Designing a Helical Minibinder Against a YybH Family Protein

A surface with few charges offers little opportunity for salt bridges, so a binder must rely on fitting nonpolar side chains together and satisfying exposed backbone groups. This was the problem posed by a YybH family protein from Endozoicomonas. All structures and binding effects described here came from computational prediction, not from experiment.

Target sequence: MMLINEIFPAVESASRAWRMAFNSGDLIGFSAFYEKNAVLHISPFGSYSGVDEIKAFWQSLIDQDLKVLEYFGIQMTRVAGDQIILRGSWTMNKASGLIHKELWALQDNGYVLMREAELEAVV

Starting binder, 63 residues: SLTKKEKKKLIKKYQKQILKLYFEFLKVQSEYQETGDPKLKKRVKELREEMKEPWKKLRKVKQ

Predicted structure:
Amino acid sequence: MMLINEIFPAVESASRAWRMAFNSGDLIGFSAFYEKNAVLHISPFGSYSGVDEIKAFWQSLIDQDLKVLEYFGIQMTRVAGDQIILRGSWTMNKASGLIHKELWALQDNGYVLMREAELEAVV
Amino acid sequence: SLTKKEKKKLIKKYQKQILKLYFEFLKVQSEYQETGDPKLKKRVKELREEMKEPWKKLRKVKQ
Repeated sequence: MMLINEIFPAVESASRAWRMAFNSGDLIGFSAFYEKNAVLHISPFGSYSGVDEIKAFWQSLIDQDLKVLEYFGIQMTRVAGDQIILRGSWTMNKASGLIHKELWALQDNGYVLMREAELEAVV
Repeated sequence: SLTKKEKKKLIKKYQKQILKLYFEFLKVQSEYQETGDPKLKKRVKELREEMKEPWKKLRKVKQ
């Protein structure tokens, strides 16, 4: 059971754990961060629906030696009482971009999961 | 009119094309950052332009 005051630190921790999982180069547990029907929108590559497609996309970046993912300028806003939108920018060793939206939603079991992301890779 | 299976196949095709160009763009940009070579800067701009066509096709298929 999660109190309303705890959703911000829960999302911060989950988003940080997601980045740590990516940076470890091992995506075995990656599905645990996502709602079953989560969607990633990332320009210029389009959309990836469901955990399998999202995981394959991130794996393709790891396979091309993209690493050292960091977030900067993080702003979190509560929406709908039980959801958080995270915005900011991101950098990796060879790439950078924007986080237009990382939508985390509180689940009935007390965990927060990523429902949707809207990202941009700077080109 | 395209079937659902045909649309999915084209989407994956265009996503792969864009990813290939993007990874080449990152490589050339890194070399430019290390060397300052204006030929590499020009190549970066060319790769950015080359991504636009498959990106446009990708958006069209999803409509």

The site comprised the target's P44 to Y48 segment, a patch formed by S60, L61, Q64 and L66, the loop bearing K94 and A95, and the C-terminal residues A121 to V123. The binder presented two helices to it. Each mutant was made from the best design so far, the current lead, and compared with it. All mutations were in the binder.

(1) With F23A, predicted binding was severely compromised. F23, on helix 1, had rested against target L61, Q64 and L66, whereas the mutant could not be placed on the target with confidence. Alanine retains only a methyl group, so the likely cause was the loss of a broad nonpolar surface bridging these residues. The starting design remained the lead.

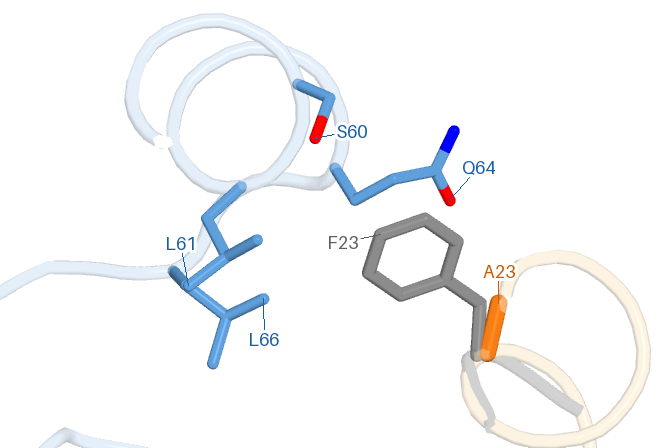
F23A overlaid on the earlier pose near target S60, L61, Q64 and L66, with the old side chain gray, the new one orange and target residues blue. The close-ups each come from a single predicted structure, whose polar contacts are dashed; the text follows the consensus of the predictions, so the two can differ.

(2) L58Y seemed to disfavor complex formation strongly in the prediction. L58, on helix 2, had only grazed target P44, F45 and G46, yet tyrosine left no reliable binding mode and was discarded. A lightly engaged position may still lack room for a rigid ring and its hydroxyl.

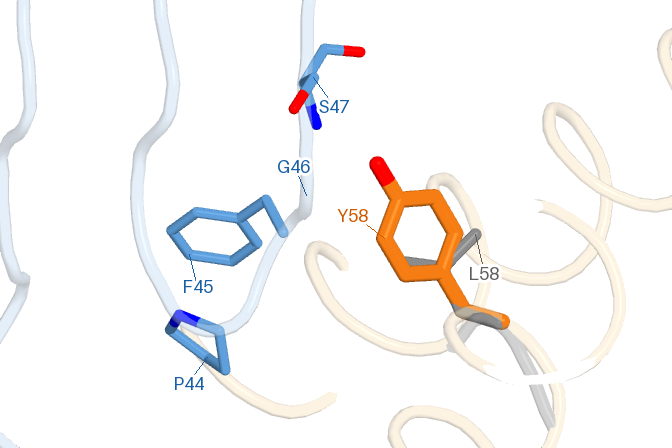
L58Y overlaid on the earlier pose beside target P44, F45, G46 and S47.

(3) L19F/Q29K enhanced predicted affinity and became the current lead. On helix 1, L19 had touched only target F45; phenylalanine kept that contact and also reached target S60 and Q64. Residue 29 made no persistent target contact as either glutamine or lysine, and binder L26 lost touch with target L66. Broader coverage by the ring was a plausible explanation, although neither mutation was tested alone.

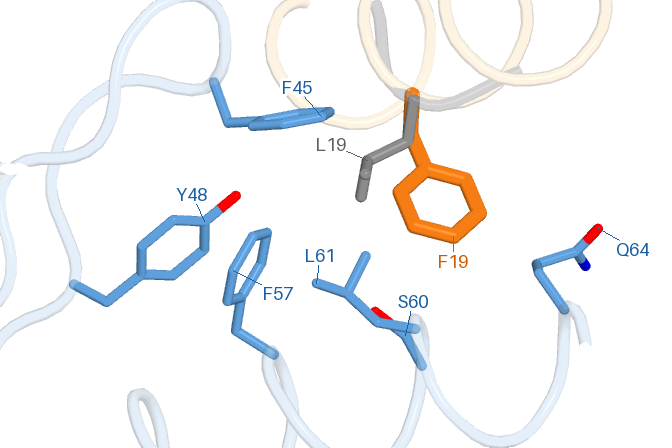
L19F among target F45, Y48, F57, S60, L61 and Q64.

(4) One would expect I18L/L26M to bind much more weakly than the current lead. On helix 1, I18 had lain against target P44 and F45, and L26 against target A95. No dependable complex emerged, and the pair was dropped. Both mutations preserved hydrophobicity while altering branching, which suggested that shape mattered at one or both positions.

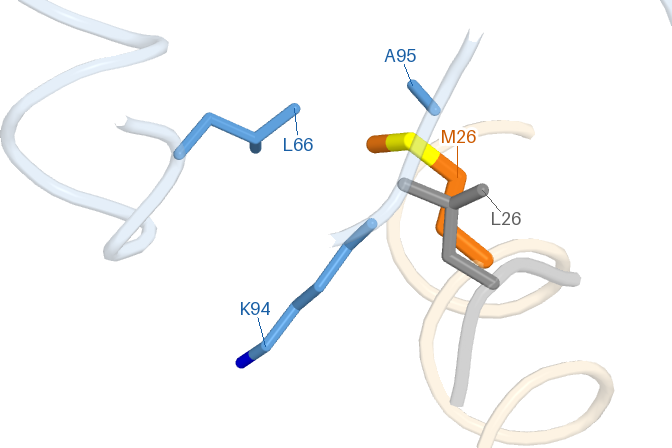
L26M near target L66, K94 and A95.

(5) I18Q/F23L probably impaired binding greatly, judging from the model, and was set aside. Glutamine put a polar amide against the nonpolar target P44 and F45, while leucine offered less surface than the ring that had spanned target L61, Q64 and L66. Either could have accounted for the uncertain placement of this mutant.

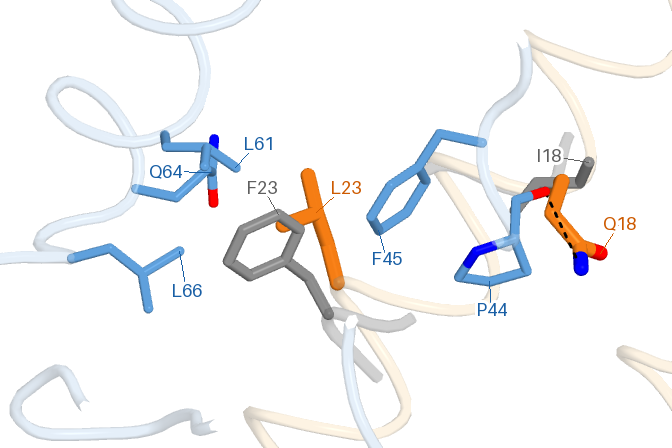
I18Q and F23L with target P44, F45, L61, Q64 and L66.

(6) When L26F was introduced, the target was predicted to find the binder a far looser partner. The leucine's contact with target A95 gave way to no well-defined complex, and the lead was unchanged. This single mutation suggested that the space beside the target loop suited a compact, branched side chain better than a flat ring.

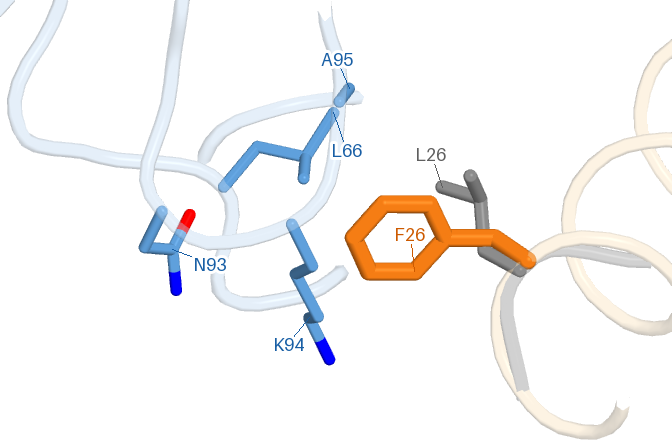
L26F overlaid on the earlier pose near target L66, N93, K94 and A95.

(7) With Q15T/L26W, computed binding was badly compromised, and no credible pose remained. Q15, on helix 1, had hydrogen-bonded to the backbone of target F45 and S47 and leaned on target Y48. Threonine may have been too short to do the same, while tryptophan brought a still larger ring to the position beside target A95. Neither was kept.

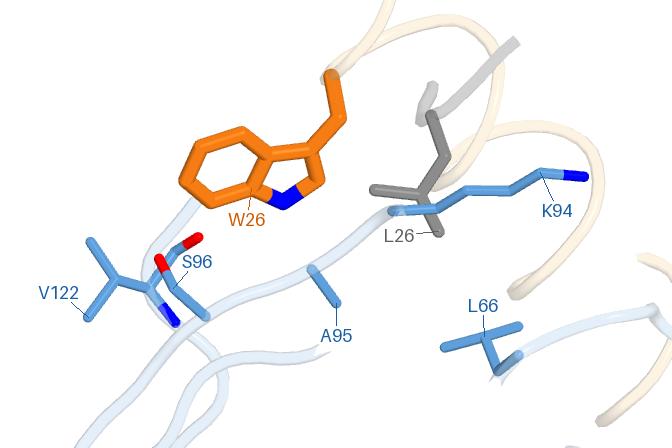
L26W near target L66, K94, A95, S96 and V122.

(8) Relative to the current lead, K62E seemed to favor complex formation in the model. Near the end of helix 2, K62 had formed a hydrogen bond with target S47. Glutamate instead bonded to that residue's backbone and lay against target G46. Binder W55 also gained contact with target S43, and binder L58 with target F45. A carboxylate can accept a hydrogen bond from a backbone NH, which lysine cannot, and this may have seated the helix more closely. K62E joined L19F/Q29K in the lead.

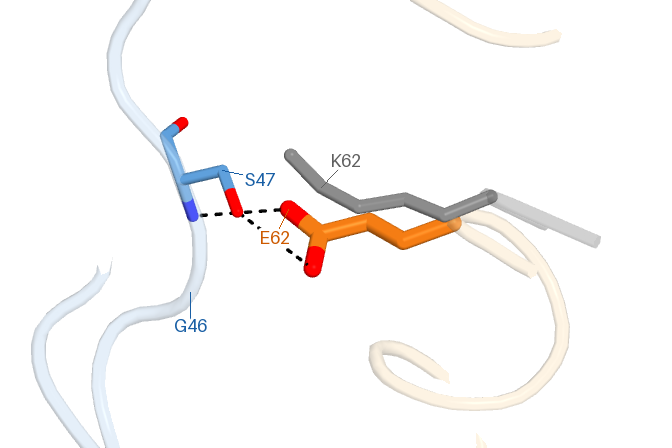
K62E beside target G46 and S47.

(9) Q15Y/W55H sharply reduced predicted affinity and was not retained. Tyrosine replaced the flexible amide that had bonded to the backbone of target F45 and S47. On helix 2, histidine replaced the larger indole that had covered target S43 and P44. A rigid ring at position 15 may have been unable to meet the backbone, but without a trustworthy pose the two effects could not be separated.

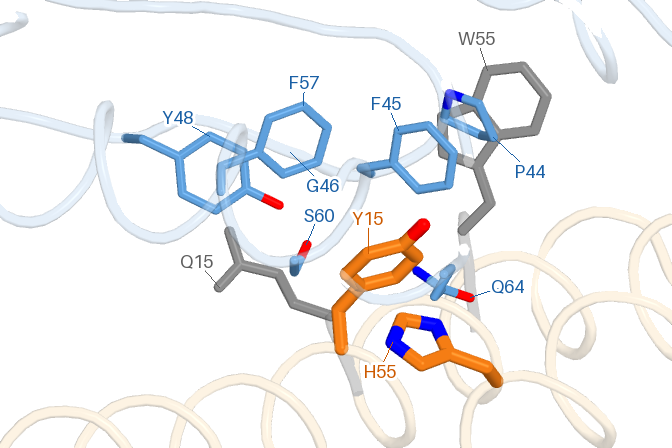
Q15Y and W55H with target P44, F45, G46, Y48, F57, S60 and Q64.

(10) I18F/E62R would be expected to bind far more weakly, and the lead stood. Phenylalanine added bulk where I18 had met target P44 and F45. Arginine, a hydrogen-bond donor, replaced the acceptor that had engaged the backbone of target S47. Crowding, loss of that bond, or both might have explained why no convincing complex formed.

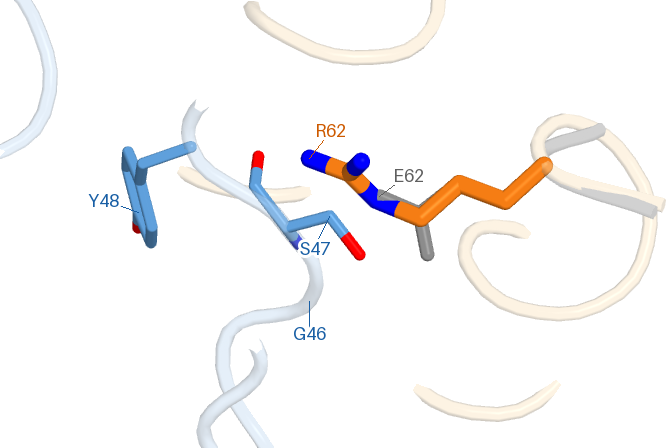
E62R overlaid on the earlier pose beside target G46, S47 and Y48.

(11) Q15E/Y22F probably caused a large loss of binding, according to the prediction, and was rejected. The mutant's position on the target was unresolved. Glutamate lacked the donor group of Q15 and would not suit a target backbone carbonyl. Y22, on helix 1, had nestled among target F45, A121 and V123; phenylalanine kept its ring but removed its hydroxyl, whose importance remained unclear.

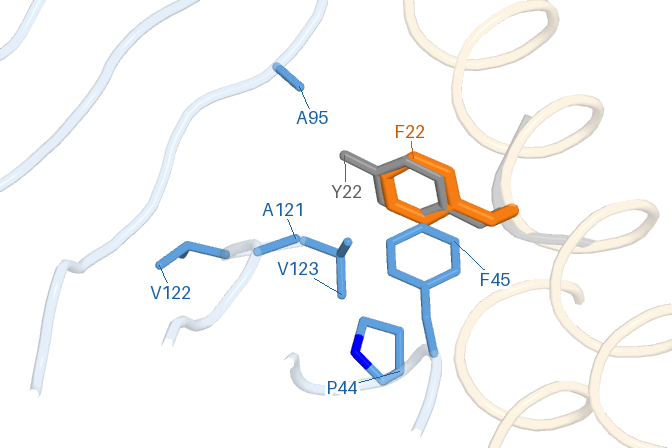
Y22F among target P44, F45, A95, A121, V122 and V123.

(12) With Y22K/L58M engineered into it, the binder became a much looser predicted partner, with no settled orientation. Lysine put a charge where a ring had joined the nonpolar target F45, A121 and V123, a change likely to be costly. Methionine also altered the side chain lying on target F45 and G46, so its share was unknown. The lead was retained.

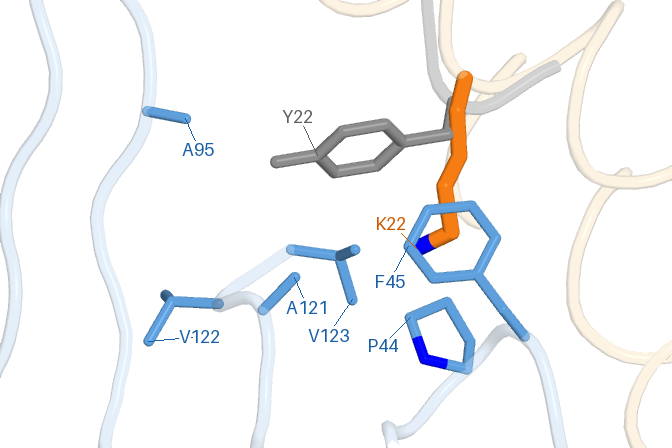
Y22K overlaid on the earlier pose among target P44, F45, A95, A121, V122 and V123.

(13) F25M left predicted binding essentially untouched. On helix 1, methionine met target V123 as phenylalanine had, suggesting that this contact did not require a ring. Binder Y22, L26 and W55 lost contacts with target V123, A95 and S43, respectively, at no evident net cost. With no clear gain, F25 stayed.

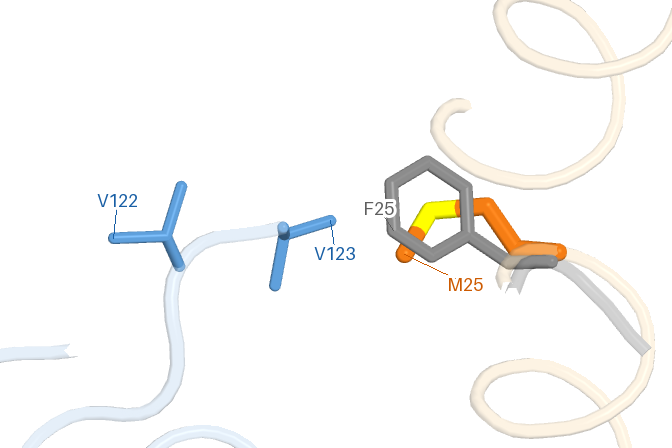
F25M beside target V122 and V123.

(14) I18Y/F23Y appeared to disfavor the computed complex heavily and was abandoned. Tyrosine at position 18 brought bulk and polarity toward target P44 and F45, and at position 23 added a hydroxyl near target L61, Q64 and L66. Burying a hydroxyl without a partner is costly, but the binding mode was too uncertain to show whether that occurred.

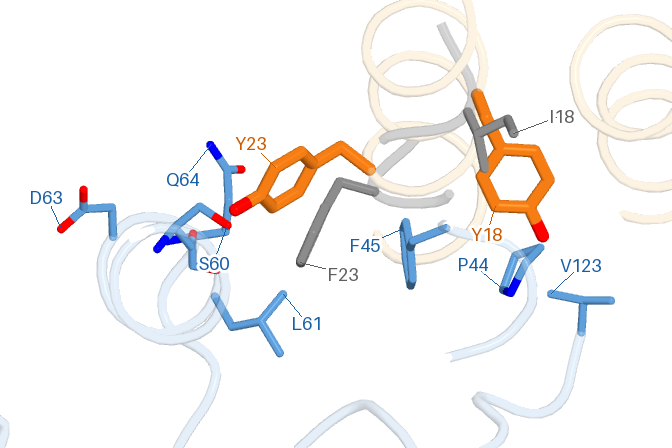
I18Y and F23Y overlaid on the earlier pose with target P44, F45, S60, L61, Q64 and V123.

(15) Q15K/W55Q enhanced modelled affinity, and both mutations entered the lead. K15 kept a hydrogen bond to the backbone of target S47 and the contact with target Y48, but not the bond to target F45. Q55 still touched target P44 but no longer S43, and binder L58 lost contact with target F45. These losses did not explain the gain. Lysine did share glutamine's flexible reach and ability to donate hydrogen bonds, a combination absent from the threonine, tyrosine and glutamate tried earlier.

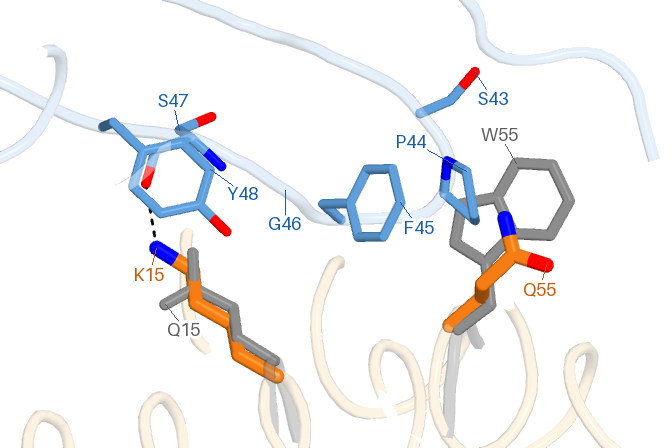
Q15K and W55Q along target S43, P44, F45, G46, S47 and Y48.

(16) One would expect L58F to bind more weakly than the current lead. Phenylalanine pressed on target G46, where leucine had barely reached, but binder E62 lost its contacts with target G46 and S47, including the backbone hydrogen bond. The ring may have propped the end of helix 2 away from the target, consistent with the poorer fit inferred for tyrosine. L58 was kept.

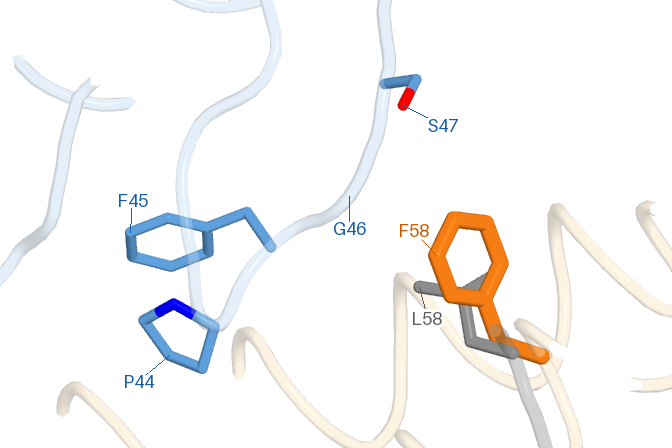
L58F beside target P44, F45, G46 and S47.

The best design was mutant 15, carrying Q15K/L19F/Q29K/W55Q/K62E. It was predicted to bind far better than the starting design, with a confidently modelled interface.

Final binder: SLTKKEKKKLIKKYKKQIFKLYFEFLKVKSEYQETGDPKLKKRVKELREEMKEPQKKLRKVEQ

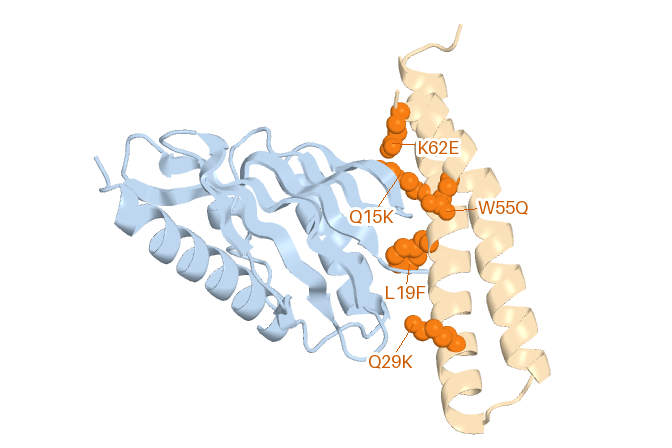
The whole final complex, with the target pale blue, the binder pale orange and side chains that differ from the start as orange spheres.

For this target, the predictions favored a closely fitted nonpolar face on binder helix 1. I18, F19 and Y22 surrounded target F45, F23 covered target L61, Q64 and L66, and L26 met target A95. The case for a large side chain at 23 and a compact one at 26 rested on single mutations; the preferences at 18, 19 and 22 came only from pairs. Position 25 accepted either phenylalanine or methionine against target V123, which binder M51 also touched and whose backbone binder R48 hydrogen-bonded.

Along the target's P44 to Y48 segment, the predictions favored a long, flexible donor at binder position 15 and glutamate at 62, both engaging the backbone of target S47. Position 55 did not need tryptophan, at least alongside K15. They argued against truncating F23 or placing aromatic rings at 26 or 58 and, more tentatively, against reshaping I18 or putting a charge at 22.